The target is toxin YoeB from the Parcubacteria group.

Target sequence: MYTLSPTRRYVDAAKKFNEKTKEKLKAQHELLAENPFHPSLRTKPLKGKLRGIFSFRIGRDRRGLFAINTQDKIIELLRLDWRSRIYQ

Starting nanobody (both chains are numbered sequentially): QVQLVESGGGLVQAGGSLRLSCAASGSDFSSLMIGWYRQAPGKQRDFLAVITGDGRTYYADSVKGRFTISRDNAKNTAYLQMNSLKVEDTAVYYCAAMDADDADTDYWGQGTQVTVSS

Backbone model:
């Protein structure tokens, strides 16, 4: 299992979610800790300046960004935002 | 859009080896992250391995050391080398493509059956 290590920016964004979205986020965090490439996450690799970072899906409209440290079994949770803004 | 065709499945005895192929068409293969997944009857689809466009690999703990994912970008093909096969590896094996440029769509093949007999 991976340890999830959220940034302050990630935590602050998560606090703004309504209860329905927080429940979806909790489910996605459980999948990430178990397996960051679980099909329900819809994990995508990013390109350019974000190379080495992945995105995962929360519901239809939200995305999270994360990095994987396989040696230490740590997932760094970097950002949460609307899918239209997450890659800015 | 991307089309994926798996091949190389079949019947193999426990302890044996099998190599699966995933041939891709319809998009720039080098930009795709390719994954292998499997599904046994009555079970959820399980993650096995992924390989990014630039060759980074990640494995499920259950297959690490036995399975190796690779890709040949010149042939638009990814592979899953499966060694030391067990009866519990019996499943339909699917490849998937995740395109960094298409945030909303994953692509899936139709699957290839792998059966491991004791």
């Amino acid at each position: 299992m991976y340890t999830l290590s959220p940034t302050r920016r990630y935590v602050d964004a998560a606090k703004k979610f309504n209860e329905k979205t927080k429940e979806k986020l909790k489910a996605q965090h459980e999948l990430l800790a178990e397996n960051p490439f679980h099909p329900s996450l819809r994990t995508k690799p990013l390109k350019g300046k974000l190379r080495g970072i992945f995105s995962f899906r929360i519901g239809r409209d939200r995305r999270g960004l994360f990095a994987i440290n396989t040696q230490d079994k740590i997932i760094e949770l970097l950002r949460l935002d609307w899918r239209s803004r997450i890659y800015q | 859009q991307v089309q994926l065709v798996e091949s190389g499945g079949g019947l193999v005895q426990a302890g044996g080896s099998l190599r699966l192929s995933c041939a891709a068409s319809g998009s720039d293969f080098s930009s795709l992250m390719i994954g292998w997944y499997r599904q046994a009857p009555g079970k959820q689809r399980d993650f096995l391995a992924v390989i990014t466009g630039d060759g980074r690999t990640y494995y499920a703990d259950s297959v690490k050391g036995r399975f190796t994912i690779s890709r040949d970008n010149a042939k638009n093909t990814a592979y899953l080398q499966m060694n030391s096969l067990k009866v519990e590896d019996t499943a339909v094996y699917y490849c998937a493509a995740m395109d960094a440029d298409d945030a909303d769509t994953d692509y899936w093949g139709q699957g290839t059956q792998v059966t491991v007999s004791s």

All structures here are computed, so read each effect on binding as a prediction rather than a measurement.

## Trial 1: positions 33, 104 and 106

Modeled M33F+D104R+D106K. Verdict: a large predicted loss. The variant has no reliable binding pose, so only the old contacts can guide us. In CDR1, M33 rests against target F37, T43, P45 and F54. In CDR3, D104 forms salt bridges with target R63 and R83, and D106 with R42 and K44. Reversing both charges probably turns attraction into repulsion, although the rigid ring at 33 could also contribute. The starting design remains the template.

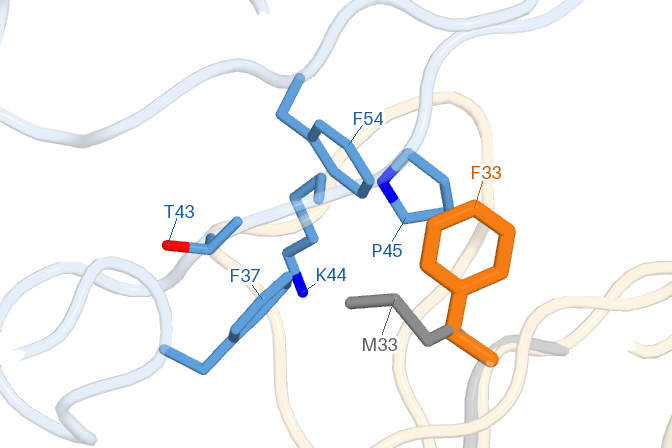
M33F laid onto the earlier pose beside target F37, T43, K44, P45 and F54, with the old side chain gray, the new one orange and target residues blue. Here and below, any dashes link polar atoms that lie close in one sampled model; the description keeps to bonds found in a majority of the models.

## Trial 2: positions 33, 54 and 103

If M33L+D54E+A103V is made, binding is predicted to be poorer. L33 keeps target F37 and P45 but loses T43 and F54, and binder T52 also comes away from F54. In CDR2, E54 preserves the salt bridge to target R51, while V103 in CDR3 gains a contact with target Y87. Leucine's shorter reach is a plausible cause, but the three substitutions cannot be separated. None is kept.

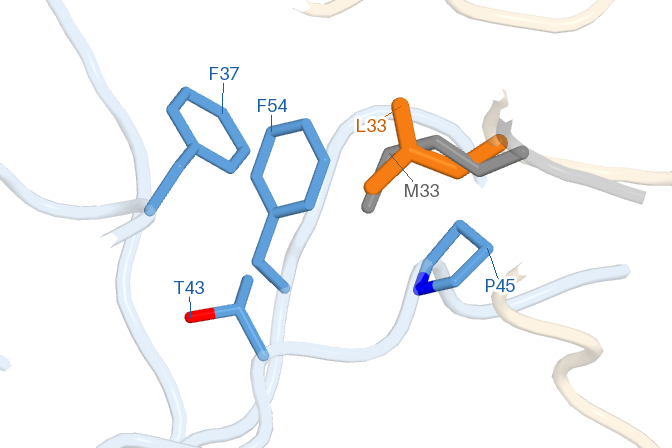
M33L with target F37, T43, P45 and F54.

## Trial 3: position 58

With Y58S in place, the binder is predicted to fall far short of the template, and no dependable pose emerges. Y58 in CDR2 lies against target F37, F54, I68 and T70, a largely hydrophobic patch. Serine keeps a hydroxyl but has no ring to cover that surface. Since this is a single substitution, it is good evidence that the large aromatic side chain matters.

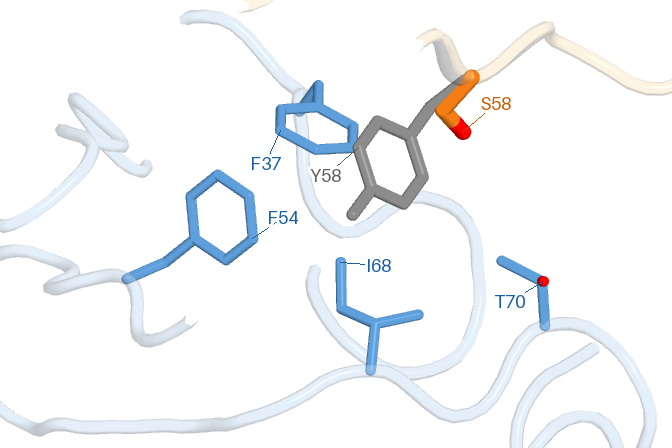
Y58S laid onto the earlier pose, with target F37, F54, I68 and T70.

## Trial 4: position 105

Modeled T105N. Verdict: a predicted gain. This CDR3 residue makes a backbone hydrogen bond to target K44 both before and after, so the contacts do not explain the improvement. Asparagine may suit the local loop shape better than beta-branched threonine, but that is a guess. T105N joins the template.

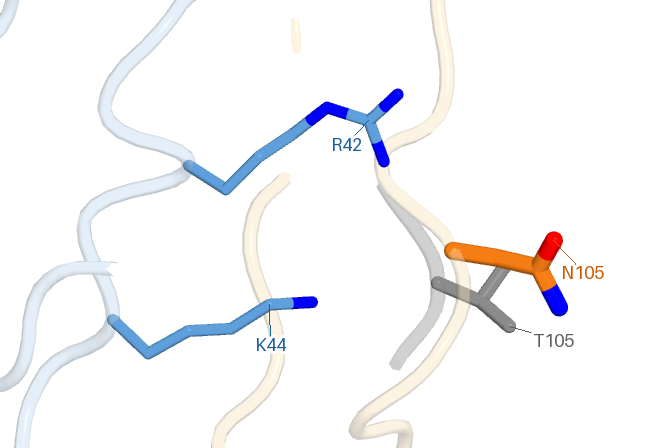
T105N with target R42 and K44.

## Trial 5: positions 31 and 52

Make S31D+T52I, and binding is expected to weaken. In CDR1, S31 only grazes target K47, whereas D31 forms a salt bridge with it. In CDR2, I52 sits against target F54 just as threonine does, but binder M33 loses its contact with that ring. The larger isoleucine may disturb the packing there, though neither substitution is tested alone. A new salt bridge is no guarantee of a better design, and both are dropped.

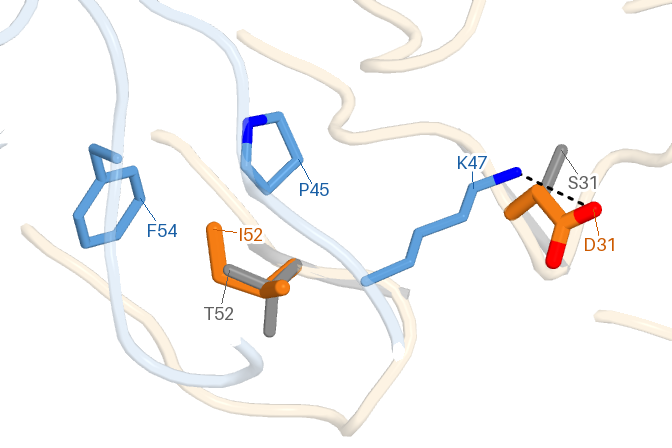
T52I and S31D with target P45, K47 and F54.

## Trial 6: positions 34, 101 and 103

With I34M+D101N+A103L in place, the binder is predicted to outbind the template. Position 34 in CDR1 has no consistent target contact either way. In CDR3, N101 gives up the aspartate's salt bridge and only brushes target K47. A103 hardly reaches target K44 and R63, while the longer L103 settles against target Y87. Binder M33 also loses target T43.

The added hydrophobic contact is an appealing explanation, but valine also reaches Y87 in the unsuccessful trial 2, and nothing isolates the leucine. All three substitutions carry forward.

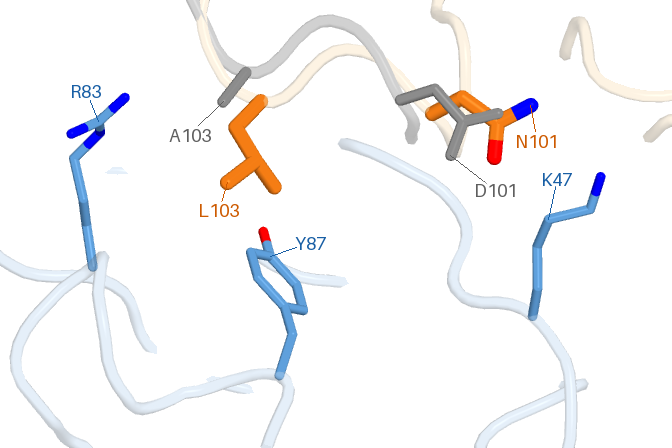
A103L and D101N with target K47, R83 and Y87.

## Trial 7: position 106

Modeled D106P. Verdict: a large predicted loss. The salt bridges to target R42 and K44 disappear, leaving only a glancing contact with R42, and binder A100 separates from target P45. Proline has no polar side chain, lacks a backbone NH and restricts the chain's geometry. The change at A100 suggests that the disturbance spreads along CDR3, so lost charge need not be the main cause. D106 stays.

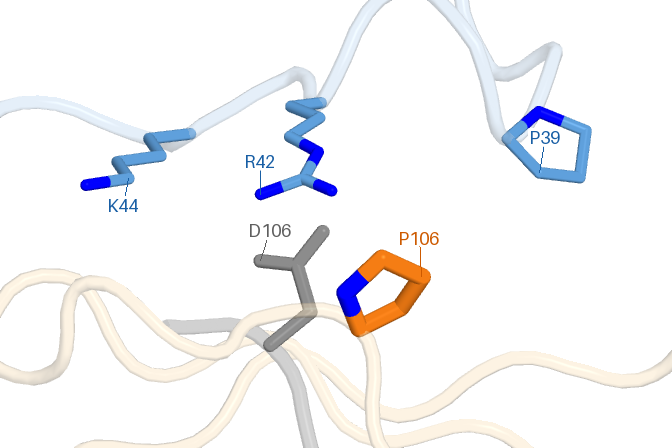
D106P with target P39, R42 and K44.

## Trial 8: position 105

If N105R is made, predicted binding is comparable to the template's. The backbone hydrogen bond to target K44 survives, and framework residue W108 picks up a contact with target P39. Even near a basic stretch of the target, arginine is tolerated here, presumably because this position binds through its main chain. With no clear advantage, the template keeps N105.

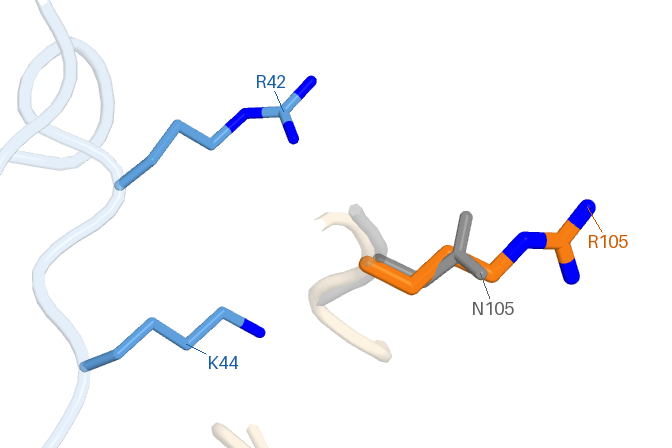
N105R with target R42 and K44.

## Trial 9: positions 56 and 58

With R56N+Y58D in place, the binder is expected to do far worse than the template, and it finds no reliable pose. R56 in CDR2 only skims target G52 and F54, while Y58 covers F37, F54, I68 and T70. A small charged residue is a poor match for that patch, which fits the Y58S result. R56N may add to the damage, and neither is retained.

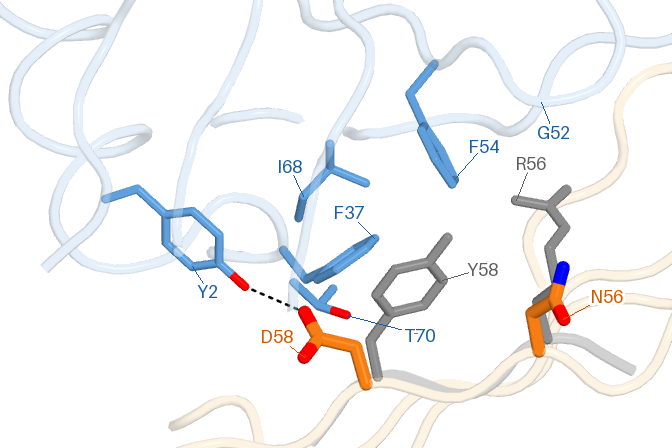
Y58D and R56N with target Y2, F37, G52, F54, I68 and T70.

## Trial 10: position 106

Modeled D106N. Verdict: predicted to be neutral. A hydrogen bond to target K44 replaces the salt bridges to R42 and K44, and binder W108 gains contact with target P39. So the negative charge at 106 seems dispensable when a polar group of similar size takes over. That makes proline's shape and lack of hydrogen bonding the likelier problem in trial 7. The template keeps D106.

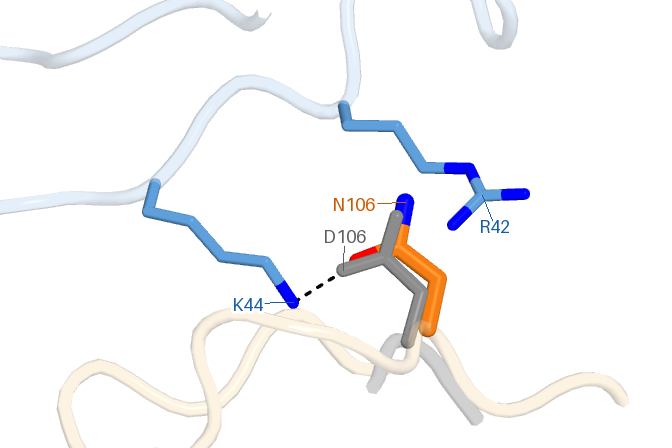
D106N with target R42 and K44.

## Trial 11: positions 31, 58 and 103

If S31R+Y58D+L103F is made, binding is predicted to be much poorer. There is no trustworthy pose from which to read new contacts. In the template, S31 has no lasting target contact, L103 leans on target Y87, and Y58 covers the patch around target F37 and F54. Removing the ring at 58 is the feature shared with trials 3 and 9, so this says little about R31 or F103 individually. All three are discarded.

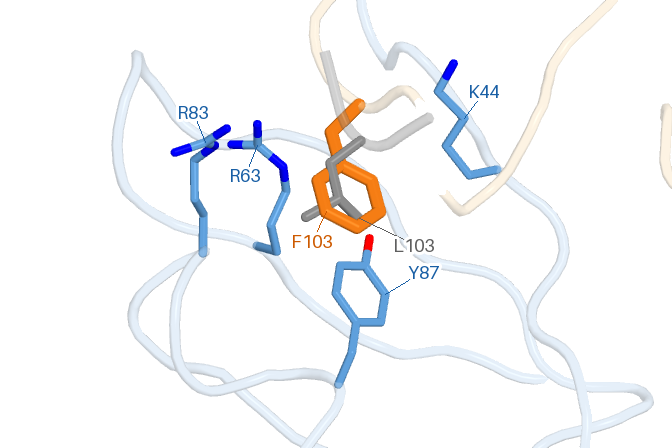
L103F laid onto the earlier pose, with target K44, R63, R83 and Y87.

## Trial 12: positions 32 and 58

With L32I+Y58W in place, the binder is predicted to beat the template. Position 32 in CDR1 makes no regular target contact before or after. W58 retains target F37, F54 and I68 and now hydrogen bonds to T70. Elsewhere, binder L103 gains target L46, while framework D61 loses its salt bridge to target K73.

Tryptophan offers a broad hydrophobic face and an NH donor, which plausibly suits a nonpolar patch with a threonine beside it. An indirect contribution from L32I cannot be excluded. Both enter the template.

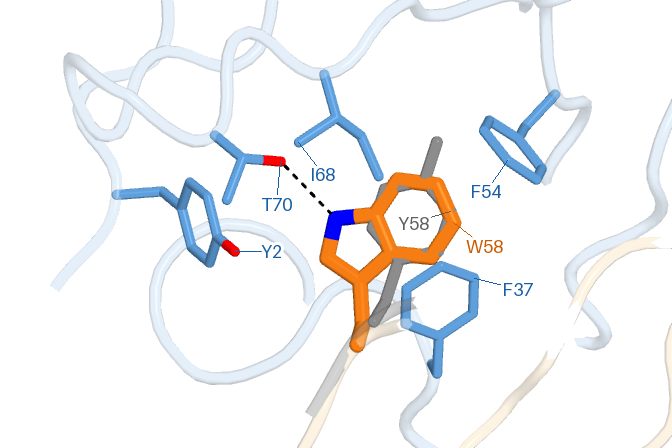
Y58W with target Y2, F37, F54, I68 and T70.

## Trial 13: positions 103, 105 and 106

Modeled L103I+N105D+D106E. Verdict: a large predicted loss. L103 now nestles against target K44, L46 and Y87. Isoleucine keeps the packing only on Y87, though it makes a backbone hydrogen bond to K44. D105 preserves its own backbone bond to K44, while E106 pairs with target R42 but no longer with K44. Binder A100 also loses target P45. These substitutions look conservative, yet together they seem to spoil the fit of CDR3, and none is adopted.

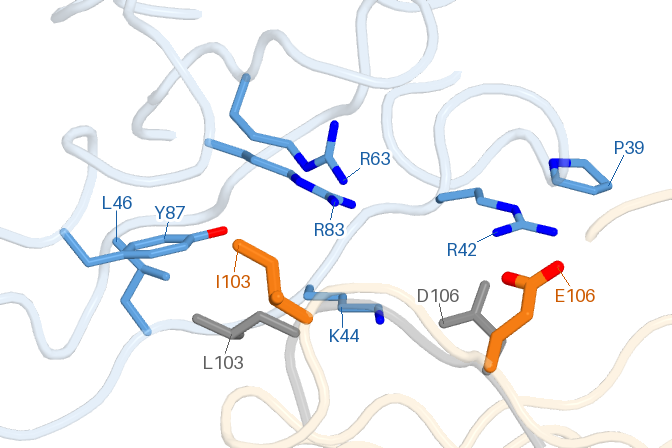
L103I and D106E with target P39, R42, K44, L46, R63, R83 and Y87.

## Trial 14: position 102

Make D102S, and binding is expected to be much poorer. This CDR3 position keeps its backbone hydrogen bond to target K44, but its neighbors suffer. A100 loses target P45, N101 loses the hydrogen bond it makes to target K47 in the current template, and L103 stops packing against K44. Binder W108 does gain target P39. The aspartate may help hold CDR3 in shape, a role that its direct contacts would not reveal. D102 stays.

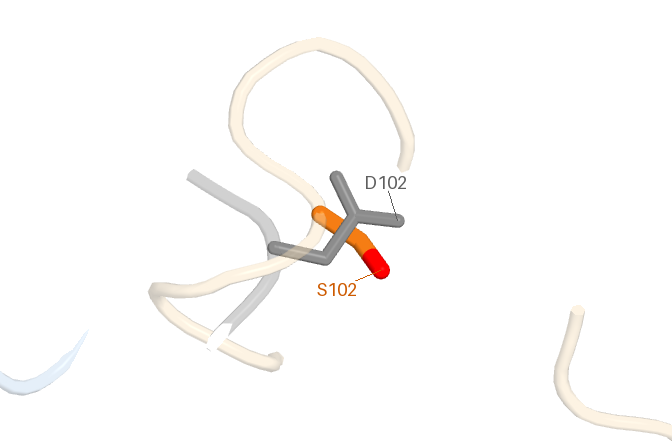
D102S, with no target residue close enough to be drawn.

## Trial 15: position 56

With R56L in place, the binder is predicted to trail the template by a wide margin. R56 makes only a marginal contact with target G52, and leucine makes no stable one. Binder D54 regains a salt bridge to target R51, but L103 loses target K44 and L46, and D106 loses its bridge to R42. The local contacts do not account for so large an effect, so the arginine may support the binding pose indirectly. R56 stays.

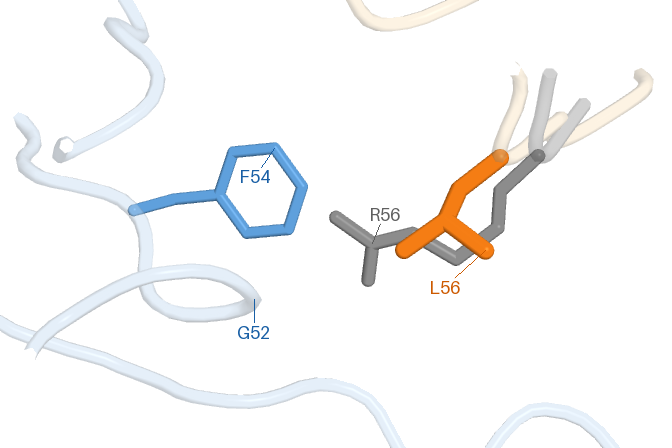
R56L with target G52 and F54.

## Trial 16: position 104

Modeled D104S. Verdict: a predicted loss. In the template, D104 makes backbone hydrogen bonds to target R42 and R57 and a salt bridge to R63. Serine keeps only the bond to R42, and binder L103 loses target L46. A carboxylate appears well suited to this arginine-rich spot, which also fits trial 1. D104 is retained.

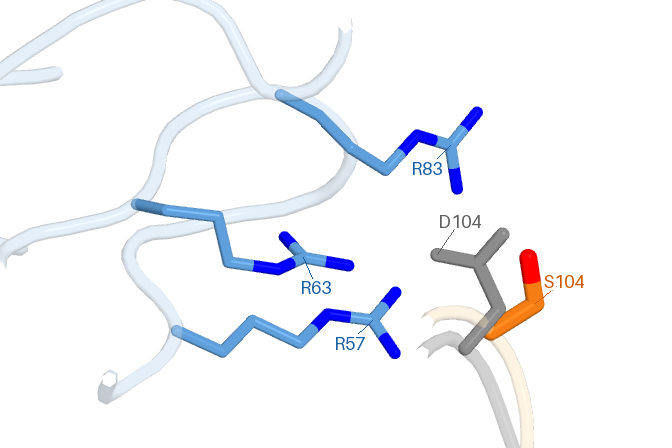
D104S with target R57, R63 and R83.

## Trial 17: positions 98 and 99

If M98D+D99W is made, binding is predicted to be far poorer, with no credible pose. Both residues sit at the start of CDR3 and touch the target only lightly, M98 at T43, K44 and P45, and D99 at K44. Adding a charge at one and a bulky ring at the other may distort the loop, but the contacts do not settle the cause. The template is unchanged.

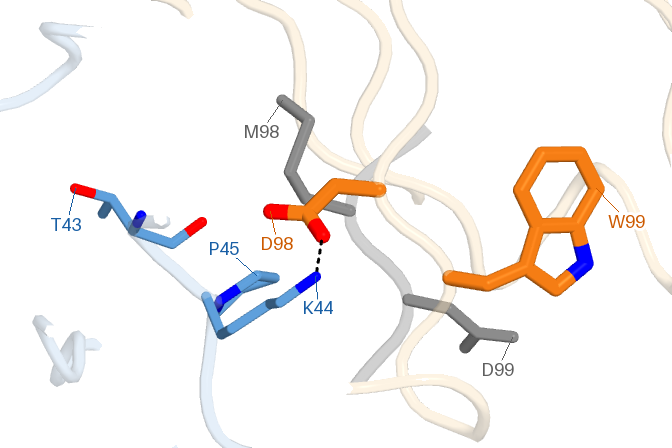
M98D and D99W with target T43, K44 and P45.

## What the predictions favor

The best design is the one from trial 12, carrying L32I+I34M+Y58W+D101N+A103L+T105N. It has a confidently modeled interface and is predicted to bind far better than the starting nanobody.

Final sequence: QVQLVESGGGLVQAGGSLRLSCAASGSDFSSIMMGWYRQAPGKQRDFLAVITGDGRTWYADSVKGRFTISRDNAKNTAYLQMNSLKVEDTAVYYCAAMDANDLDNDYWGQGTQVTVSS

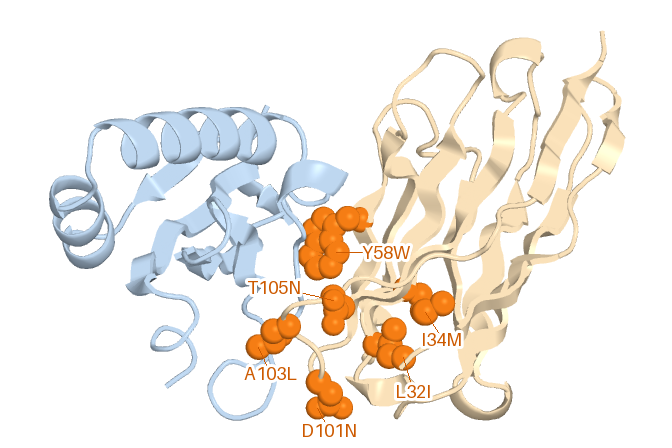
The final complex, with the target pale blue, the binder pale orange and side chains that differ from the start as orange spheres.

The predictions favor covering the target's hydrophobic patch around F37, F54 and I68. Binder position 58 needs a large aromatic, with tryptophan in the best design also hydrogen bonding to target T70. M33, V50, T52 and framework Y37 and F47 complete this side of the interface, although none is tested alone.

They also favor a CDR3 that follows the target's basic R42 to K47 loop through backbone hydrogen bonds. Keep aspartate at 104 for target R63, and at 102, where its role seems structural. The best design has leucine at 103 against target K44, L46 and Y87. Position 105 does best with asparagine or arginine, and 106 accepts aspartate or asparagine.

Avoid small polar residues at 58, proline at 106 and the combined charge reversal at 104 and 106. Be cautious too with binder R56, M98 and D99, where substitutions bring large predicted losses despite how little these residues touch the target.